Researcher: The target is the resolvase helix-turn-helix domain protein from Candidatus Moranbacteria.
Target sequence: MAKFKEKIKAINLRKEGLSIKEISKILGVSKSSASVWCSDVELSKKQIQKLHERMVMGGYVGRLKGANIQRKLKQERISFYNKQGKKEIEHLQKRELFIAGLALYWGEGGKRDSRARFYNSDHLIIAFIMRWFREILGVSDDRFIMYVTINQSHKERLSDIIEYWSKITKISTEQFRRPILIKSKNKKVYENHSRHYGTLCVSISRSSKLFYQIKGWLIALGESV
Starting binder: MIDEEAFERWLYGEDDDDEDDEEVIFDPDDPVDQEYEDFAKEEYGLEGGELYAAIRFLKRNQQ

In silico complex, binder last:
């Protein structure tokens, strides 16, 4: 009933040559409602030409606004799913932490030597594996030996890089060894955030038994599926 | 000449001691460093951080 009056107004405005966007704004109705209501209205050649002229100018401005709108919508989507993920994960139980850390070690851990080592450039992954080593494997802090692999161009920042990883892992900078440096030529273009601090190696001293224990768990995990 | 036995002792041996404490520079355009990279990749399937640790060992033990 109330929308019937708006429908009549929308049809009349369309007959006058207004765009669906203009009609929606004037009447305070959705573009989809205005589009449906006006679907059978035919415009003259002059009206179509005038709408195209306005649309060409508005299209240029609209493309700039559309890009900004898409960036904002992406940011809102990211924020929404970050909040939802936090709510759904909550706090890991001990067995959940054990299996998750084991799977993570399977992907990023040293499997080809008799020492427990873990390599990653993502601080969230490093923080996670440190929790796993401490809480599940019972590794005391004095057993961690750290070093970074960095692009040689970052050598003057080595002290800052070590301090960064020391804060993430809560391991004293005195337990860090000298770095591996890589000369940067012909390397692929990647997202640069992880390369600001390089790759951390988390090595565990006196860890041959621990390595074989992890190896046995990985074999069992692979066979369980 | 790469000492494969020493490399396998480093890679597979039980080592309860500390990690190596030597700075190493890997140059992907240096033919010797390329040989170490290829050896570690092709014969042992090493990648990522393990690859660079292997190259560090090989460079340290060049004699």
């Amino acid at each position: 009933m109330a929308k019937f009056k708006e429908k009549i107004k929308a049809i009349n405005l369309r007959k006058e040559g207004l765009s669906i966007k203009e009609i929606s704004k004037i009447l305070g109705v959705s573009k989809s409602s205005a589009s449906v209501w006006c679907s059978d209205v035919e415009l003259s050649k002059k009206q179509i030409q005038k709408l195209h002229e306005r649309m060409v100018m508005g299209g240029y401005v609209g493309r700039l606004k559309g890009a900004n709108i898409q960036r904002k919508l992406k940011q809102e989507r990211i924020s929404f799913y970050n909040k939802q993920g936090k709510k759904e994960i909550e706090h890991l139980q001990k067995r959940e932490l054990f299996i998750a850390g084991l799977a993570l070690y399977w992907g990023e851990g040293g499997k080809r030597d008799s020492r427990a080592r873990f390599y990653n450039s993502d601080h969230l992954i490093i923080a996670f594996i440190m929790r796993w080593f401490r809480e599940i494997l019972g590794v005391s802090d004095d057993r961690f030996i750290m070093y970074v692999t960095i692009n040689q161009s970052h050598k003057e920042r080595l002290s800052d890089i070590i301090e960064y990883w020391s804060k993430i892992t809560k391991i004293s900078t005195e337990q860090f060894r000298r770095p591996i440096l890589i000369k940067s030529k012909n390397k692929k273009v990647y997202e640069n955030h992880s390369r600001h601090y390089g790759t951390l190696c988390v090595s565990i001293s006196r860890s041959s038994k621990l390595f074989y224990q992890i190896k046995g768990w990985l074999i069992a995990l692979g066979e369980s599926v | 000449m790469i000492d494969e036995e020493a490399f396998e002792r480093w890679l597979y041996g039980e080592d309860d001691d500390d990690e190596d404490d030597e700075e190493v520079i890997f140059d992907p355009d240096d033919p010797v460093d390329q040989e170490y990279e290829d050896f570690a990749k092709e014969e042992y399937g090493l990648e990522g951080g393990e690859l660079y640790a292997a190259i560090r060992f090989l460079k340290r033990n060049q004699q």
Everything here, shapes and verdicts alike, is computed: a structure prediction model's interface score labels each change, and no assay has tested any of it. The first candidate pairs Y12M, in helix 1, with D18E, in the acidic loop that follows. What do the old residues touch, and what happens?

Modeller: In the starting design, binder Y12 rests against the target's R112, and its backbone hydrogen-bonds to S114. Binder D18 only grazes I145 and S205. The pair is predicted to be harmless, neither gain nor loss, so the starting design stays the working design. M12 keeps the backbone bond to S114 but loses the R112 contact, and E18 finds no lasting partner. E18 also keeps its negative charge, which may be why little changes.

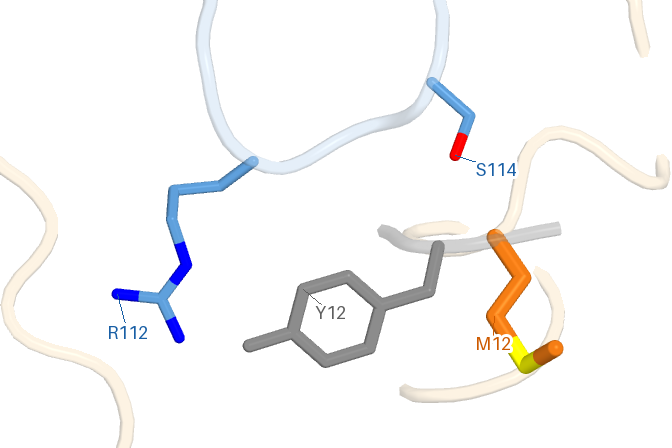
Y12M on the binder, old side chain gray and new one orange, beside target residues R112 and S114 in blue. Here and below, any dashes link polar atoms that lie close in one sampled model; the text counts only contacts that most of the models share.

Researcher: Next, from the same design, E23G, just before the binder's strand, with A53G in helix 3. What is at stake there?

Modeller: Binder E23 forms a salt bridge with the target's K155 and lies against R178 and L181. A53 makes only light contact with Y119, Y147 and I180. This candidate is a poorer predicted binder, and neither change is kept. G23 just brushes R178 and P179, while G53 still grazes Y147 and I180. Glycine has no side chain to carry a charge to K155, a likely part of the loss, though the two changes are not separated.

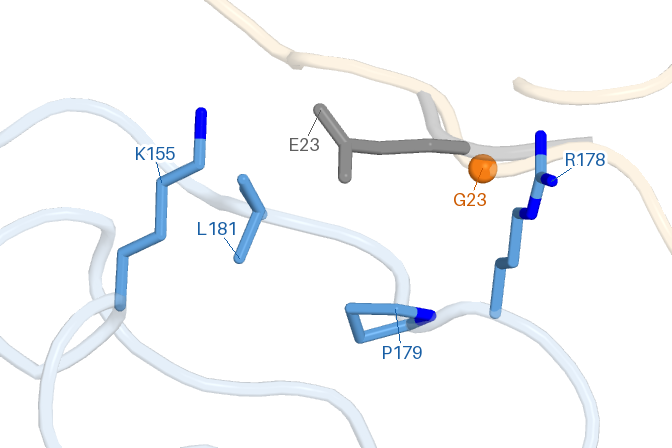
E23G on the binder, with target residues K155, R178, P179 and L181.

Researcher: Back at helix 1, L11K comes together with D15I in the loop. Does either old residue matter?

Modeller: Binder L11 sits on the target's R112, and D15 has no lasting contact. Together the changes are predicted to stabilize the complex, so both enter the working design. The backbone of K11 now pairs with that of D113, and the backbone of I15 bonds to R112. Nearby, binder W10 settles on R112 and D17 gains a salt bridge to it. The new bonds at 11 and 15 run through the backbone, so they don't show why these particular side chains help.

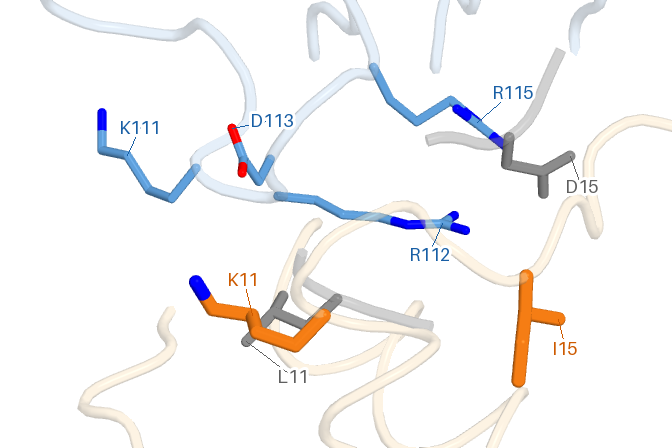
L11K and D15I on the binder, with target residues K111, R112, D113 and R115.

Researcher: With K11 and I15 in place, consider D17E in the acidic loop plus D29A, after the strand. The first keeps its charge; does that suffice?

Modeller: Binder D17 bridges the target's R112 and R117, while D29 grazes K185. The candidate is predicted to be strongly harmful, and the working design is unchanged. E17 holds R117 and leans on R115 but loses R112. A29 touches nothing lasting, and the salt bridges from binder D18 to R117 and from E19 to R177 disappear. Perhaps the longer glutamate suits this arginine cluster less well, but D29A may contribute.

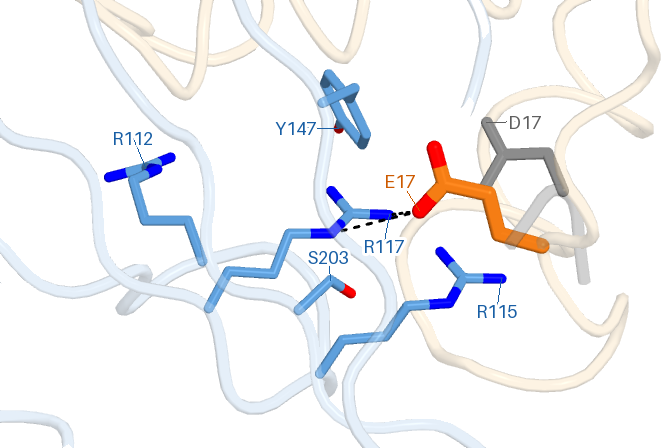
D17E on the binder, with target residues R112, R115, R117, Y147 and S203.

Researcher: Now a single change, L46Y, in the loop leading into helix 3. What does L46 do?

Modeller: It has no steady contact with the target. On its own, L46Y gives a better predicted binder and joins the working design. The side chain of Y46 lies against the target's R112 and hydrogen-bonds to its backbone, while binder W10 moves onto D113 and R115. Tyrosine probably helps because it offers both an aromatic face and a polar group, where leucine has only a greasy side chain.

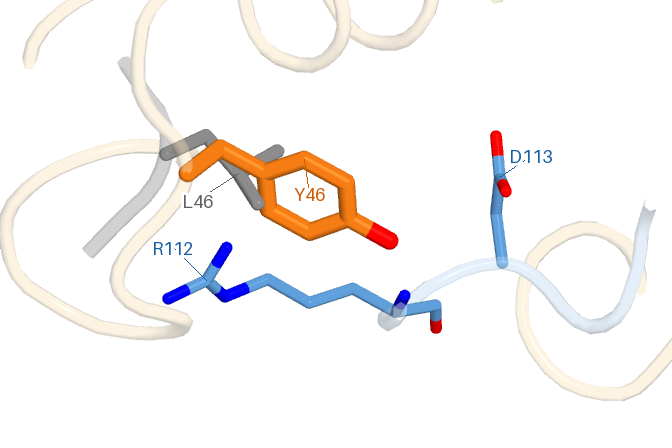
L46Y on the binder, with target residues R112 and D113.

Researcher: Keeping Y46, try D17V with R56M in helix 3. Both remove a charge. Which contacts are involved?

Modeller: Binder D17 now forms salt bridges with the target's R115 and R117. R56 packs against Y147 and I180, although it sits near R117, which carries the same charge. The pair is predicted to destabilize the complex badly and is dropped. The model no longer settles on a trustworthy placement, so there are no new contacts to read. Valine cannot form D17's salt bridges, a plausible cause, but R56M is not tested alone.

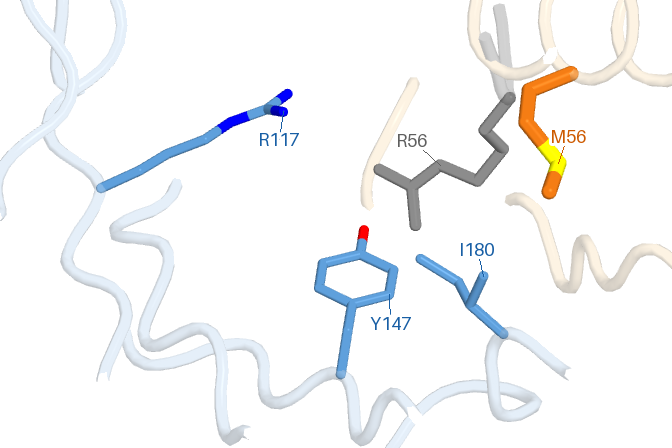
R56M on the binder, with target residues R117, Y147 and I180.

Researcher: What about D16H in the loop with E50D in helix 3? Aspartate is simply a shorter acid.

Modeller: Binder D16 has no steady partner. E50 is busy: it packs on the target's G110, R112 and Y119, bonds to the backbones of K111 and R112, and forms a salt bridge with R112, despite lying close to D113. The candidate is a far poorer predicted binder, so E50 and D16 remain. D50 keeps G110 and the K111 bond and gains one to Y119, but loses R112. H16 grazes R115, the binder shifts, and contacts from D18 and D21 fall away. The shorter acid may not reach R112 well.

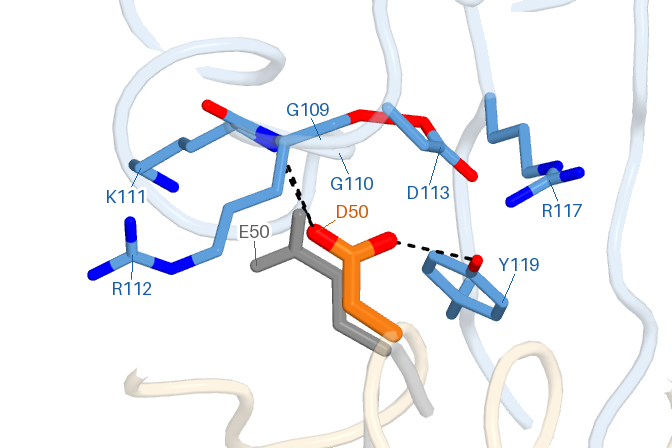
E50D on the binder, with target residues G109, G110, K111, R112, D113, R117 and Y119.

Researcher: Then E50D again, this time with D29Q instead of D16H?

Modeller: Binder D29 still only grazes the target's K185, and E50's contacts are as before. This version is also predicted to be harmful, though less severely, and the working design stands. Q29 rests on K185. D50 retains most of its neighbors and bonds to Y119, yet the salt bridge to R112 is missing again, consistent with aspartate being too short. D29Q could share the blame.

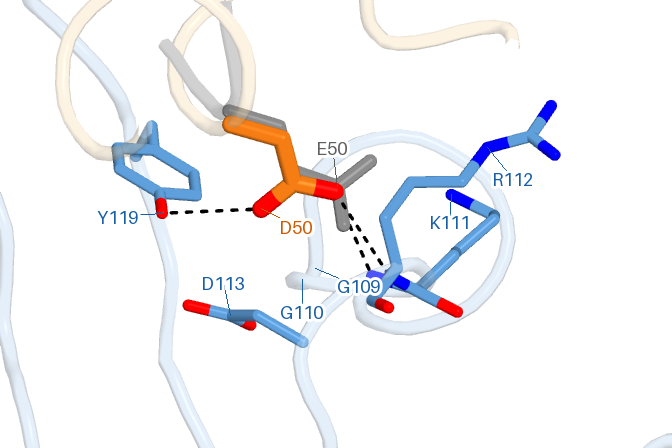
E50D on the binder, with target residues G109, G110, K111, R112, D113 and Y119.

Researcher: Consider I15M in the loop and G49N at the start of helix 3. Could N49 add a contact?

Modeller: Binder I15 bonds through its backbone to the target's R115, and G49 just grazes Y119. The pair makes a poorer predicted binder and goes no further. N49 does pack on Y119, and binder E47 gains a salt bridge to R112. Against that, M15 has no lasting contact, and D18 loses its bond to the backbone of R206. The contacts don't settle which change costs more.

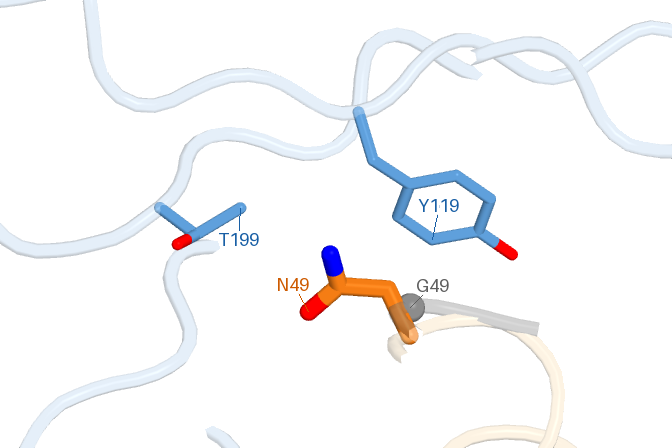
G49N on the binder, with target residues Y119 and T199.

Researcher: E50N alone, then. It is close to glutamate in polarity but uncharged.

Modeller: The working design's E50 still holds the target's R112 by a salt bridge and the backbones of K111 and R112 by hydrogen bonds. This one change is predicted to destabilize the complex severely, so E50 stays. No dependable arrangement emerges, hence no new contacts. Asparagine is shorter and cannot form the salt bridge, which probably matters here.

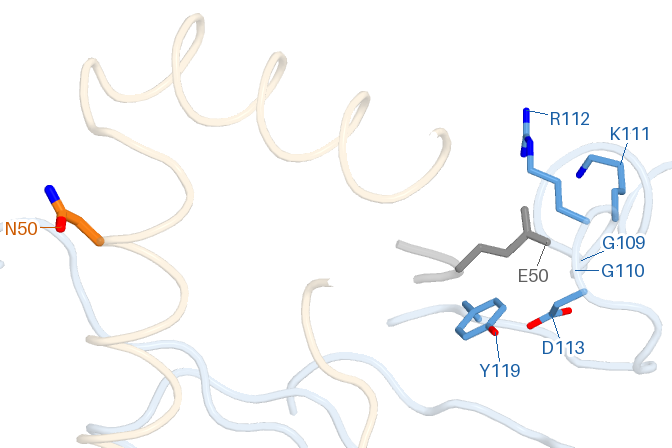
E50N laid onto the earlier design's pose, with target residues G109, G110, K111, R112, D113 and Y119.

Researcher: Two acids in the loop become aromatic: E19Y and D21W. What do they give up?

Modeller: Binder E19 brushes the target's R177. D21 packs on that same arginine, and its side chain bonds to the backbone of R178. Expect a much poorer binder, according to the model; both acids are retained. The predicted complex loses its definition, so Y19 and W21 have no contacts to report. Removing two negative charges beside arginines is a likely reason, with the shares unknown.

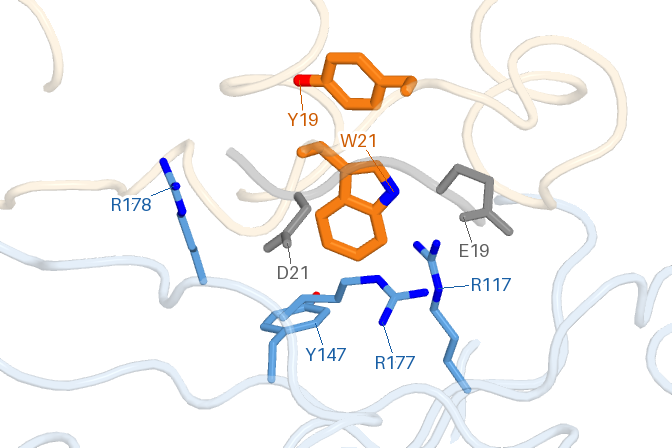
E19Y and D21W laid onto the earlier design's pose, with target residues R117, Y147, R177 and R178.

Researcher: F26I in the strand with E50K in helix 3: one swaps greasy for greasy, the other reverses a charge.

Modeller: The backbone of binder F26 pairs with the target's L181 and K183, while E50 grips R112. The candidate is predicted to be very harmful, and neither change is adopted. Again the model offers no reliable docking. K50 would put a positive charge where E50 meets R112, a probable source of repulsion. What F26I does by itself remains open.

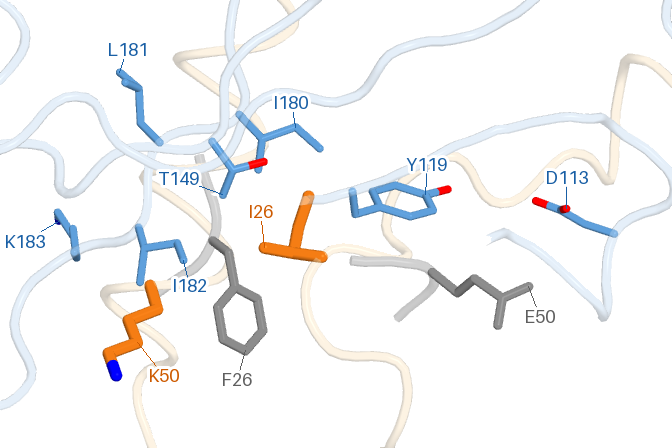
F26I and E50K laid onto the earlier design's pose, with target residues D113, Y119, T149, I180, L181, I182 and K183.

Researcher: D18S in the loop and D29R past the strand?

Modeller: Binder D18 touches the target's I145 and S205, and its side chain bonds to the backbone of R206. D29 barely meets K185. The result is a poorer predicted binder, and the working design keeps both aspartates. S18 stays on S205 and its backbone bonds to R177, but the contacts with I145 and R206 are gone. R29 ends up near K187, where like charges should repel. The pair doesn't show which change weighs more.

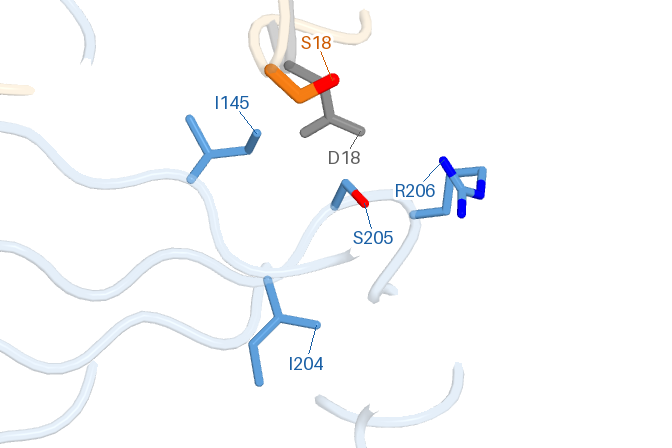
D18S on the binder, with target residues I145, I204, S205 and R206.

Researcher: In helix 3, E50V and R56Q together?

Modeller: E50 has the same contacts to the target's R112 and its neighbors, and R56 packs on Y147 and I180. The model predicts a heavily destabilized complex, so the working design holds. The binder's position becomes too uncertain to read. Valine can supply neither E50's charge nor its side-chain hydrogen bonds, a likely factor, while R56Q's share is unresolved.

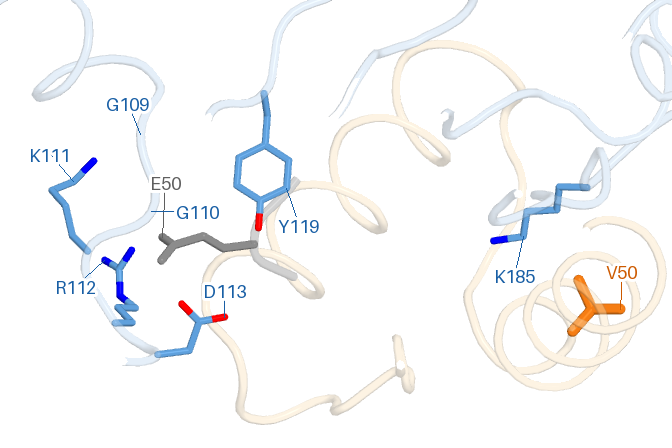
E50V laid onto the earlier design's pose, with target residues G109, G110, K111, R112, D113, Y119 and K185.

Researcher: D17E returns, now with Y46E.

Modeller: Binder D17 bridges the target's R115 and R117, and Y46 lies on R112 with a bond to its backbone. This is a far poorer predicted binder, and D17 and Y46 are kept. No interface can be read with confidence. E46 gives up tyrosine's aromatic ring, which may hurt, but D17E is present too.

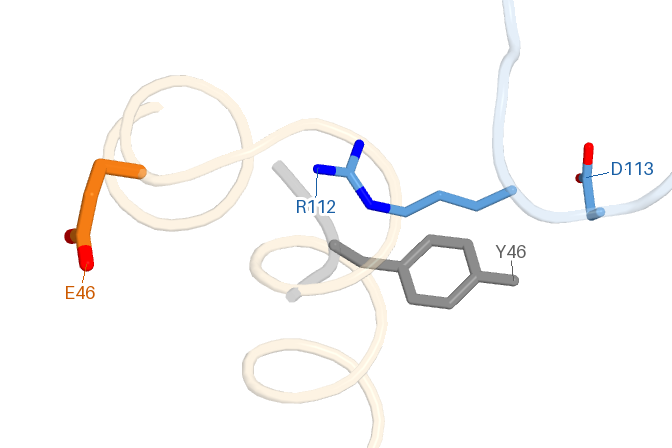
Y46E laid onto the earlier design's pose, with target residues R112 and D113.

Researcher: P28V, just after the strand, with A53M in helix 3?

Modeller: Binder P28 packs on the target's K183 and K185, and A53 lightly touches several residues, including Y119 and Y147. The pair is predicted to be helpful, and both changes are carried forward. The backbone of V28 pairs with that of K183, D29 now bonds to the backbone of K185, and M53 packs on Y119, Y147 and C201. Methionine's larger nonpolar side chain probably covers more surface than alanine's, though V28 may contribute as well.

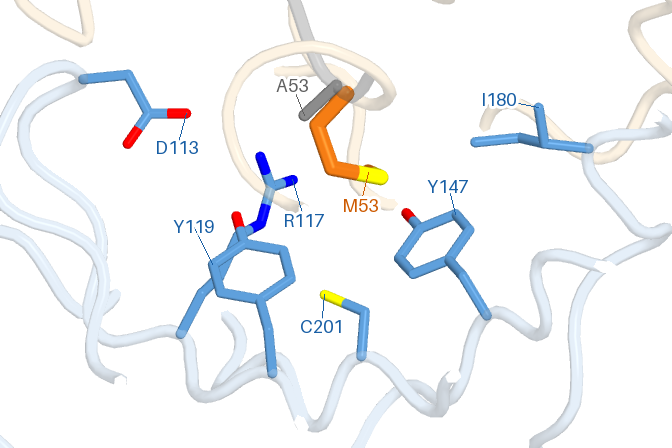
A53M on the binder, with target residues D113, R117, Y119, Y147, I180 and C201.

Researcher: So which design is best overall?

Modeller: This last working design, with L11K, D15I, L46Y, P28V and A53M, is a far better predicted binder than the start.
Final binder: MIDEEAFERWKYGEIDDDEDDEEVIFDVDDPVDQEYEDFAKEEYGYEGGELYMAIRFLKRNQQ

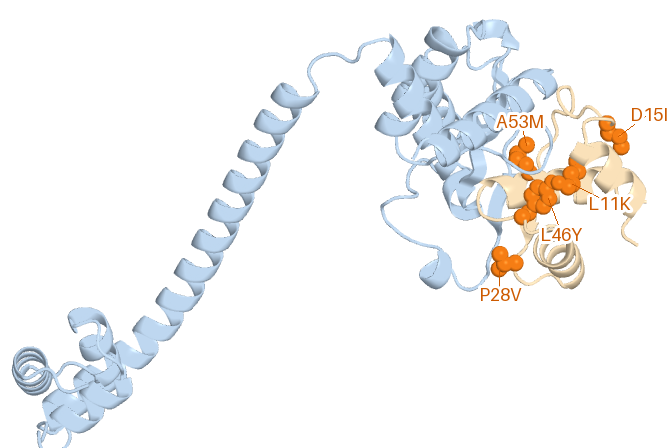
The whole final complex, target pale blue and binder pale orange, with the side chains that differ from the start as orange spheres.

Researcher: What does this target want from a binder?

Modeller: The predictions favor acids facing its many arginines and lysines. Position 50 is the clearest case: it wants glutamate. Asparagine alone fails badly, and aspartate, lysine and valine all fail in pairs. Aspartate looks best at 17, where glutamate and valine both sit in failing pairs. Acids at 19, 21 and 23 also seem worth keeping, on thinner evidence, and so does D18, although D18E appears tolerable.

Tyrosine at 46 is supported by a change made alone: it covers R112 and bonds to its backbone. A larger nonpolar side chain at 53, such as methionine, is favored over alanine, but was tested only alongside V28. K11 and I15 likewise earned their place as a pair. The strand from 24 to 27, extended by V28, holds the target's edge through backbone pairing, so its shape deserves protection.

What to avoid is removing or reversing the charge at 50, and stripping acids from the loop. Be cautious with R56 and D29 too: every replacement tried there belongs to a losing pair, so their own effects are unproven.